Designing a minibinder against an Hpt domain

The binder covers a mostly helical surface of an Hpt domain-containing protein from the Bacteroidota/Chlorobiota group, where methionines and other nonpolar side chains lie among charged ones. The binder has 66 residues and meets this surface with two helices. Every structure and effect reported here is computed, not measured.

Target sequence: MTGNHVPGSYKYIDLNRFIHMTGNDDELKSIMLKKYIDTVARWGSDLFVAMERADFEAMRRVLHQMKPHLTMIGSEFLEKMITELHQLCHAGASEMAEIRRITTDFRDLVPDMTRELENEYEKTNG

Starting binder: RRRRSSRRERREEREKLARVFRKVARLFAAVRRRNGGNPSPEEIDALQVLRDLMEEIEAELAELDD

Predicted starting complex, target first:
Amino acid sequence: MTGNHVPGSYKYIDLNRFIHMTGNDDELKSIMLKKYIDTVARWGSDLFVAMERADFEAMRRVLHQMKPHLTMIGSEFLEKMITELHQLCHAGASEMAEIRRITTDFRDLVPDMTRELENEYEKTNG
Amino acid sequence: RRRRSSRRERREEREKLARVFRKVARLFAAVRRRNGGNPSPEEIDALQVLRDLMEEIEAELAELDD
């Protein structure tokens, strides 16, 4: 029972599984949310830098790291976006235009996703 | 004076991280044991998340000991 959390009200995050996993432990929830705020920004930056270098292996590594976390905290929209990007990075250069478009879209949504996570962090810490 | 505040803050942060690490480790073990040790796909993802968190906490603790 972490206060007035309303599942499904967010565009980019979905914390139902995360809340179930952490139980009602506000200290654990708070620390994990704070870490995700930093981590999402790092994912956006790492993907974009790797894309600019055409380093599809590096992109796949980041996307692989992201996947279980997005299962716990990400909306279906984000999960599908990252799955598609991961598939395109297997094809590599032949899909560069679409890889660039999706990587840029993810970078551009990071501020909004971060705002959603910060809102939940503030609810947990009052 | 700032140095003393920073040292106190580092000690407090270390204690918090150690406490959280123990909580995460207990959750990891509990999830791993569910369904007779045959975790669902969702539980496998949760185990990876908890493992990643434990590794991050260990790294942060090592830096505080630096």

Each mutant carries one or more replacements in the binder and is compared with the incumbent, the best design so far.

Mutant 1. Lys23, on binder helix 1, forms salt bridges with target Asp25 and Glu27. Rank Lys23Glu against the incumbent: which is predicted to bind more strongly? Result: the incumbent, by far. The mutant has no reliable pose, probably because an acid now faces two acids.

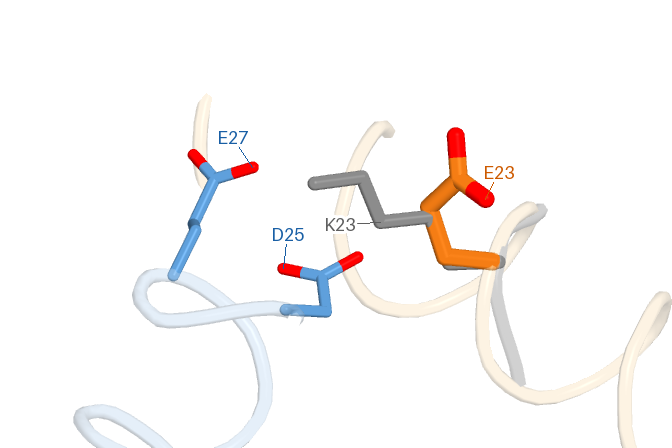
Lys23Glu laid onto the incumbent's pose by target Asp25 and Glu27, with the old side chain gray, the new one orange and target residues blue. Throughout, dashed lines are the polar contacts of just the one model drawn; some don't hold up in repeat predictions, and the text doesn't count them.

Mutant 2. Besides Lys23's acidic contacts, helix 2 rests Val49 on target Pro68, His69 and Met72, while Ile57 grazes Lys35. Will predicted binding be less tight after Lys23Phe + Val49Ile + Ile57Val? Result: yes, much less. No dependable pose emerges. Losing the lysine's charge is a plausible cause, but no replacement is isolated.

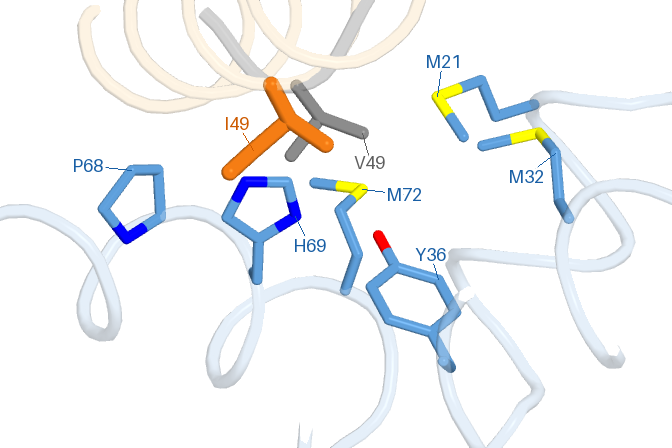
Val49Ile laid onto the incumbent's pose near target Pro68, His69 and Met72.

Mutant 3. Glu42, on helix 2, forms a salt bridge with target Arg17. Is Glu42Leu a gain or a loss for predicted binding? Result: a gain, and it becomes the incumbent. Leu42 lies against Arg17 and reaches Met72, while binder Asp45 and Glu56 gain salt bridges to target Lys67 and Lys35. Nonpolar cover may be worth more here than the original ion pair.

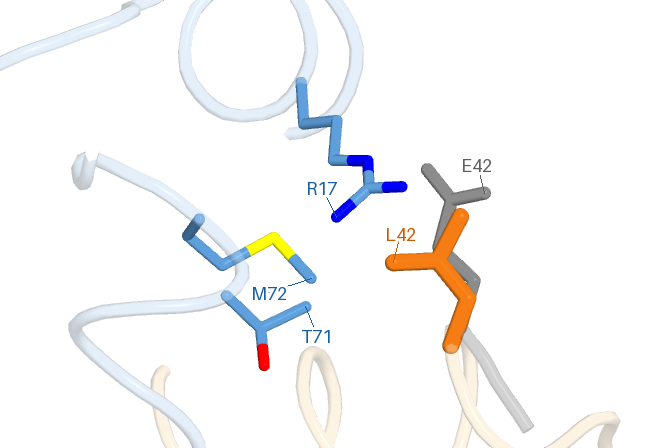
Glu42Leu with target Arg17, Thr71 and Met72.

Mutant 4. Binder Leu27, on helix 1, touches target Thr22; on helix 2, Ala46 touches Met21 and Met72, and Glu56 pairs with Lys35. Which way does predicted affinity move with Leu27Val + Ala46Arg + Glu56Pro? Result: steeply downward. Val27 only brushes Met21, Pro56 only brushes Lys35, and Arg46 sits against both methionines. A charge in nonpolar surroundings or a proline within a helix could each be responsible.

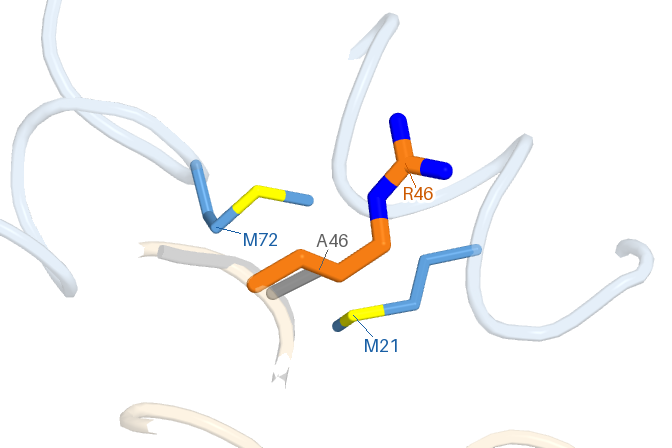
Ala46Arg with target Met21 and Met72.

Mutant 5. Lys16, on helix 1, leans on target Ile31; binder Leu27 and Ala46 retain their contacts. Does Lys16Leu + Leu27Asn + Ala46Met improve or worsen predicted binding? Result: it improves it, and all three are carried forward. Leu16 touches target Glu27, Asn27 hydrogen-bonds to the Met21 backbone, and Met46 lies against Met21 and Met72. Better filling and the new hydrogen bond may both help; their shares are unknown.

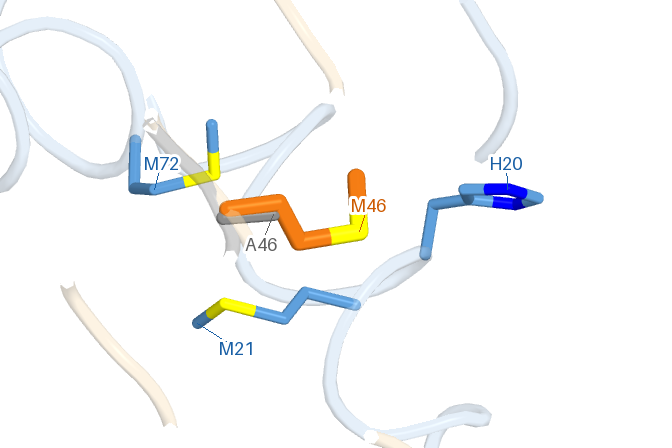
Ala46Met with target His20, Met21 and Met72.

Mutant 6. Leu53, on helix 2, contacts target Met32 and Lys35. Which is predicted to bind more strongly, Leu53Phe or the incumbent? Result: they look equivalent, so leucine stays. The ring also reaches Tyr36, but leucine apparently supplies enough nonpolar contact already.

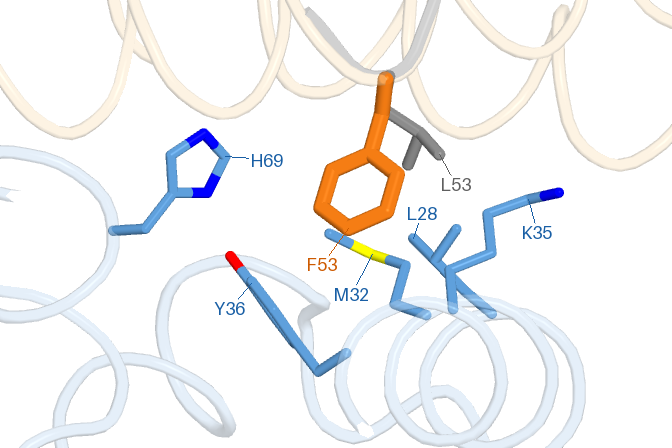
Leu53Phe with target Met32, Lys35 and Tyr36.

Mutant 7. Binder Val49 now nestles among target Met21, Pro68, His69 and Met72. Is the target expected to be held less tightly after Val49Glu? Result: yes, far less. The mutant lacks a credible pose. Burying a carboxylate in this largely nonpolar hollow would probably cost it water with little in return.

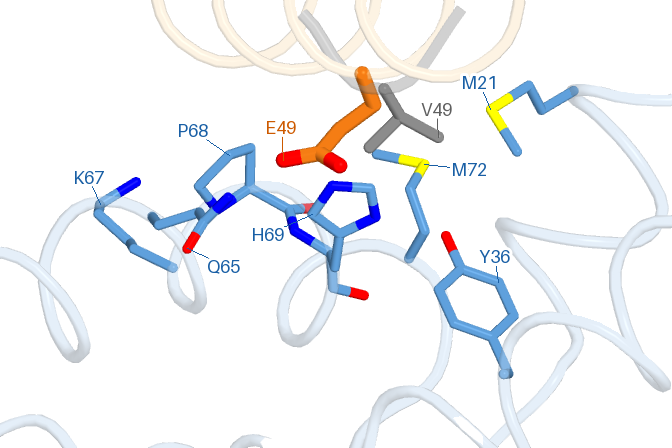
Val49Glu laid onto the incumbent's pose among target Met21, Pro68, His69 and Met72.

Mutant 8. Val24, on helix 1, scarcely reaches target Leu28. Would you call Val24Ala a predicted gain or loss? Result: a gain, giving a new incumbent. Ala24 makes no consistent contact with the target, so contacts do not explain this. Alanine's greater preference for helices is one possibility.

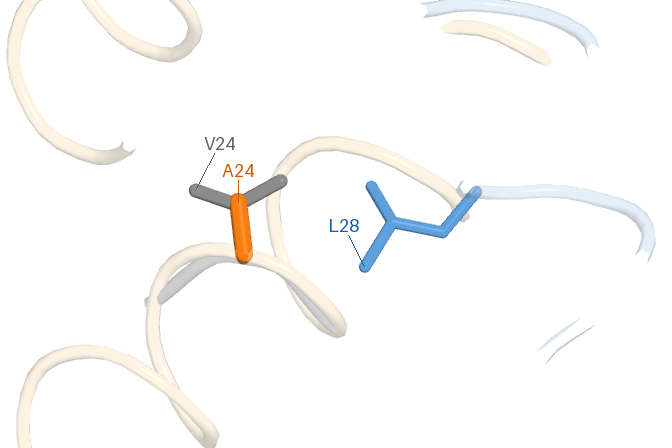
Val24Ala near target Leu28.

Mutant 9. Binder Glu56 forms a salt bridge with target Lys35. Where does computed affinity go with Glu56Ser? Result: it stays put, and so does the incumbent. Ser56 hydrogen-bonds to Lys35, which may compensate. On helix 1, Val20 gains contact with target Leu28 and Arg19 stops pressing against Glu27.

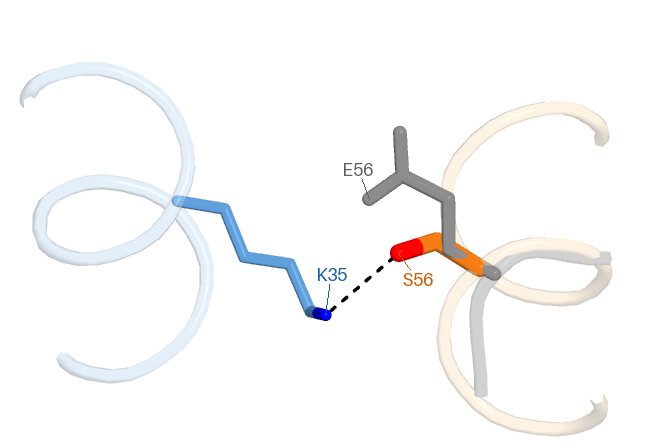
Glu56Ser with target Lys35.

Mutant 10. With Ala24 in place, binder Leu53 still touches target Met32 and Lys35. Does Leu53Phe improve or worsen predicted binding in this setting? Result: neither, and it is not kept. The ring adds Leu28 and Ile31 this time, suggesting spare room that brings no benefit when filled.

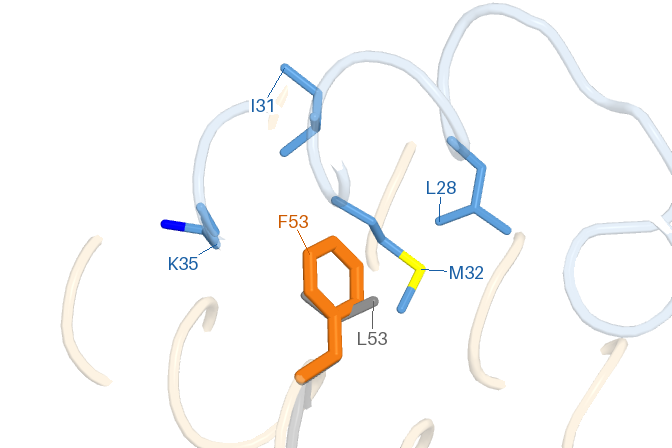
Leu53Phe with target Leu28, Ile31, Met32 and Lys35.

Mutant 11. Glu60, on helix 2, also pairs with target Lys35. Rank Glu60Asp against the incumbent: which has the stronger predicted binding? Result: neither, so glutamate remains. The shorter acid keeps the salt bridge, so length seems unimportant. Helix 1 contacts shift as in mutant 9.

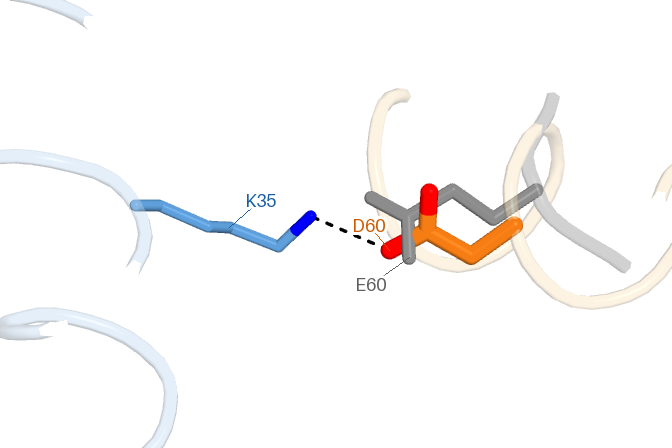
Glu60Asp with target Lys35.

Mutant 12. Asp45, on helix 2, touches target Pro68 and hydrogen-bonds to Thr71. Will modelled binding loosen after Asp45His? Result: no, it is about equally tight, and the incumbent stands. His45 preserves both contacts and touches Lys67, so a negative charge seems unnecessary.

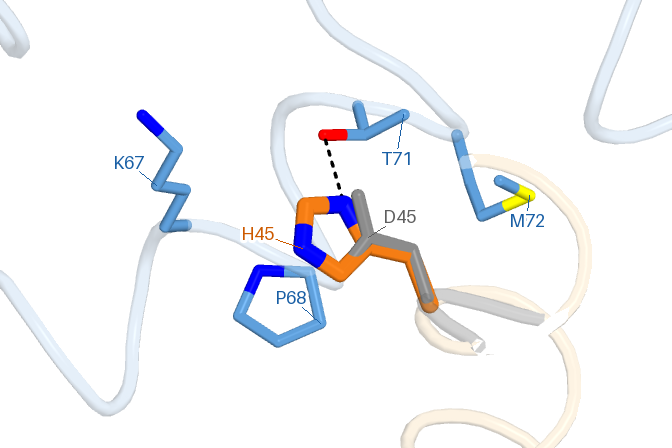
Asp45His with target Lys67, Pro68 and Thr71.

Mutant 13. Binder Leu42 covers target Arg17 and Met72. Is Leu42Ile a gain or a loss in predicted binding? Result: a wash; leucine stays. Ile42 keeps Arg17 and trades Met72 for Thr71, suggesting that nonpolar character matters more than exact shape.

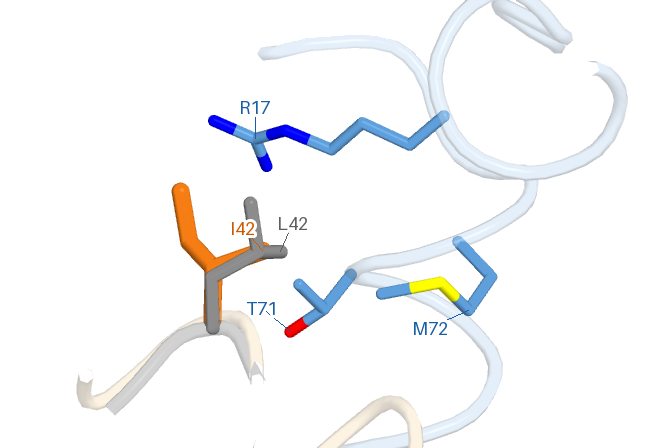
Leu42Ile with target Arg17, Thr71 and Met72.

Mutant 14. Binder Lys23 still bridges target Asp25 and Glu27. Which direction does predicted affinity take with Lys23Arg? Result: downward, so lysine remains. Arg23 forms both salt bridges, leaving the loss unexplained by contacts. Its broader charged tip may fit less well.

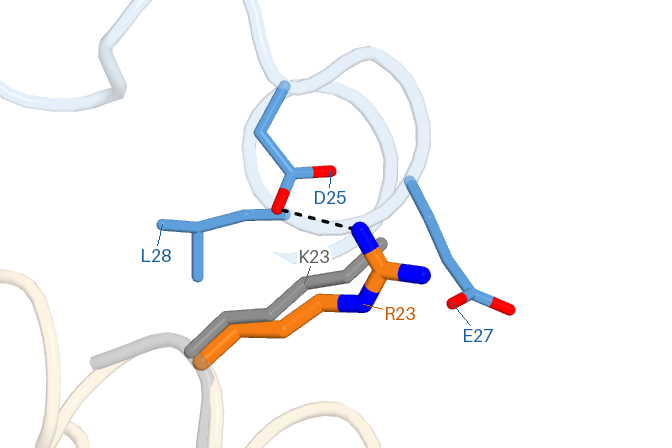
Lys23Arg with target Asp25, Glu27 and Leu28.

Mutant 15. Binder Asp45 rests on target Pro68 and Thr71, hydrogen-bonding to the latter. Does Asp45Tyr improve or worsen computed binding? Result: it looks neutral and is set aside. Tyr45 lies against Lys67, Pro68 and Thr71 without the hydrogen bond, which appears replaceable.

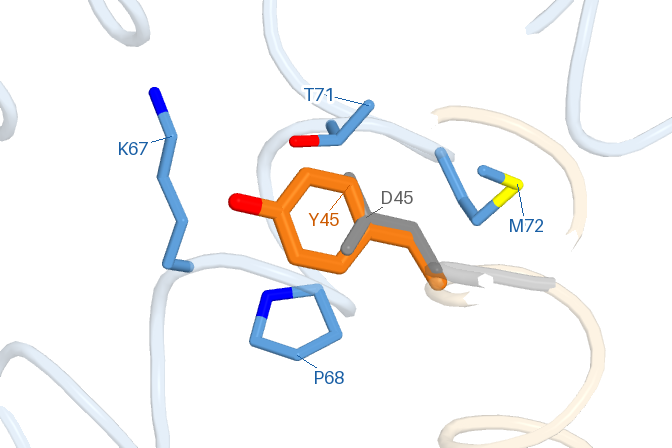
Asp45Tyr with target Lys67, Pro68 and Thr71.

Mutant 16. Binder Asn27 hydrogen-bonds to the backbone of target Met21. Which is expected to bind more strongly, Asn27Gln or the incumbent? Result: they look alike, so asparagine stays. Gln27 touches Thr22 instead, which suggests that the hydrogen bond alone does not account for mutant 5.

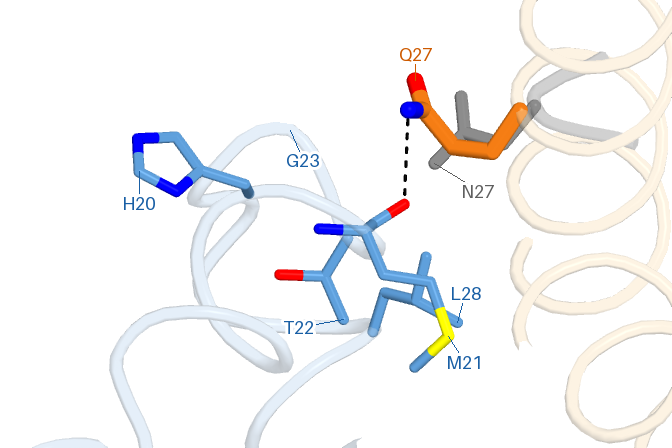
Asn27Gln with target Met21 and Thr22.

Mutant 17. Binder Leu42 contacts target Arg17 and Met72, Leu53 contacts Met32 and Lys35, and Glu60 pairs with Lys35. Will predicted binding be less tight after Leu42Met + Leu53Ile + Glu60Lys? Result: no, about the same, and none is kept. Met42 adds Thr71, Ile53 keeps only Met32, Lys60 has no stable partner, and binder Val20 gains Leu28. The Glu60 salt bridge seems dispensable, although offsetting effects are possible.

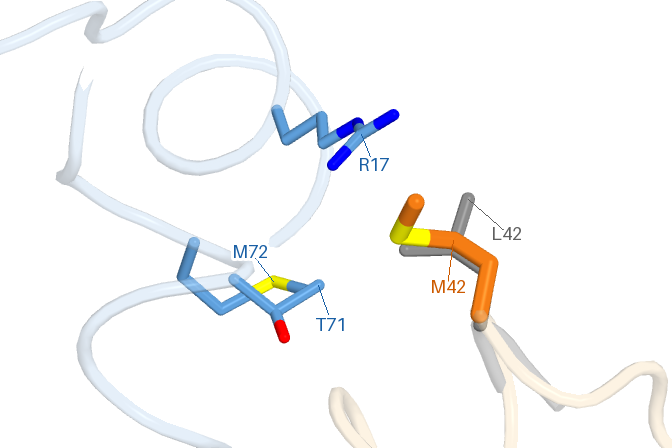
Leu42Met with target Arg17, Thr71 and Met72.

Mutant 18. Binder Arg19 pairs with target Glu27, Val20 touches Glu27 and Ile31, and Asp45 hydrogen-bonds to Thr71. Is Arg19Lys + Val20Ala + Asp45His a predicted gain or loss? Result: a loss, so the incumbent holds. Lys19 hardly reaches Glu27, Ala20 keeps only Ile31, and His45 touches Pro68 and Thr71 without a hydrogen bond. Binder Leu16, Asn27 and Val49 also lose contacts, while Lys23 gains some. Since Asp45His alone is neutral, suspicion falls on the two helix 1 replacements.

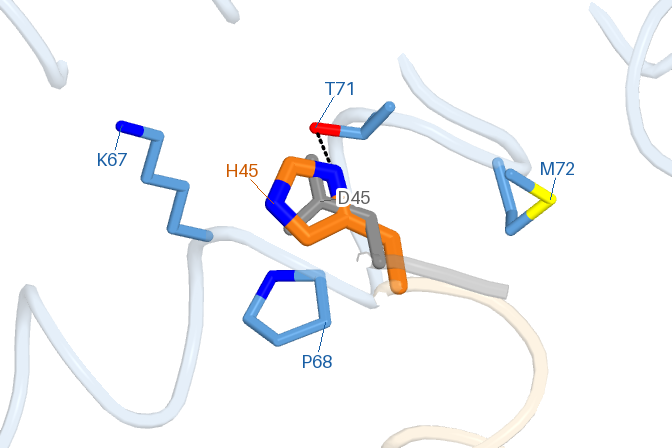
Asp45His with target Lys67, Pro68 and Thr71.

Mutant 19. Binder Lys23 holds its salt bridges to target Asp25 and Glu27. Which way does modelled affinity move with Lys23Met? Result: downward, and it is not kept. Met23 lies against Glu27, Leu28 and Ile31, but binder Leu16, Arg19 and Val20 stop resting on Glu27. New contacts elsewhere do not compensate. Together with the glutamate and arginine results, this suggests a need for both lysine's charge and its shape.

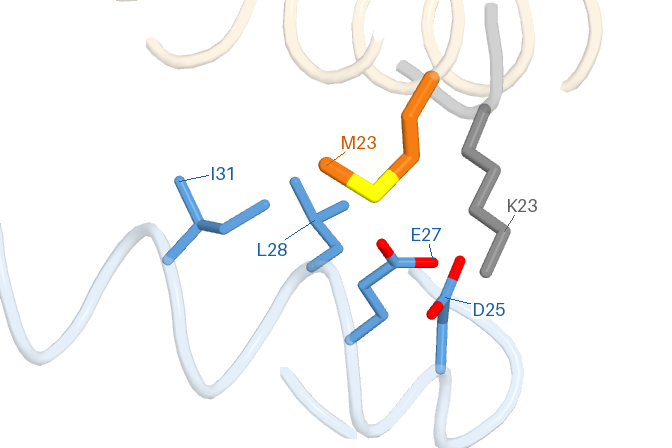
Lys23Met with target Asp25, Glu27, Leu28 and Ile31.

The best design overall is mutant 8, carrying Lys16Leu + Val24Ala + Leu27Asn + Glu42Leu + Ala46Met. Its interface is modelled with confidence, and it is predicted to bind far better than the starting binder.

Final binder: RRRRSSRRERREERELLARVFRKAARNFAAVRRRNGGNPSPLEIDMLQVLRDLMEEIEAELAELDD

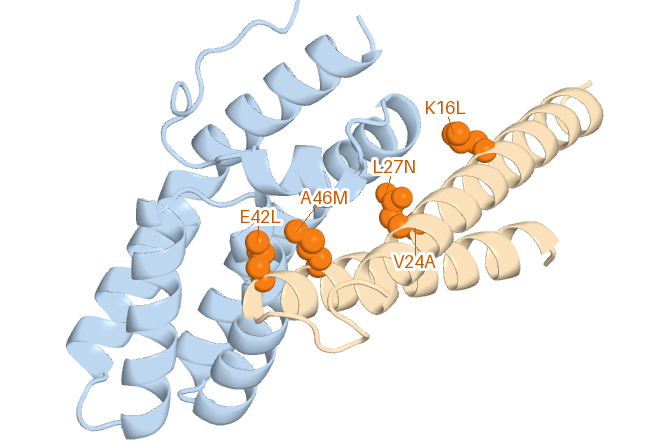
The final complex, with the target pale blue, the binder pale orange and side chains that differ from the start as orange spheres.

On binder helix 1, the predictions favor lysine at 23, facing target Asp25 and Glu27, with Arg19 and Val20 retained beside it and alanine at 24. On helix 2, they favor nonpolar side chains over the target's methionines: valine at 49, Leu50 against Met21, leucine or phenylalanine at 53, and leucine or isoleucine at 42. Met46 suits the same patch, though its advantage, like that of Leu16 and Asn27, appears only in combination.

Binder positions 45, 56 and 60 look permissive, and extra contacts from larger rings at 45 or 53 bring no predicted reward. The predictions argue against replacing Lys23, even with arginine, and against an acid at 49. Arginine at 46 and proline at 56 are also best avoided, although neither is tested alone.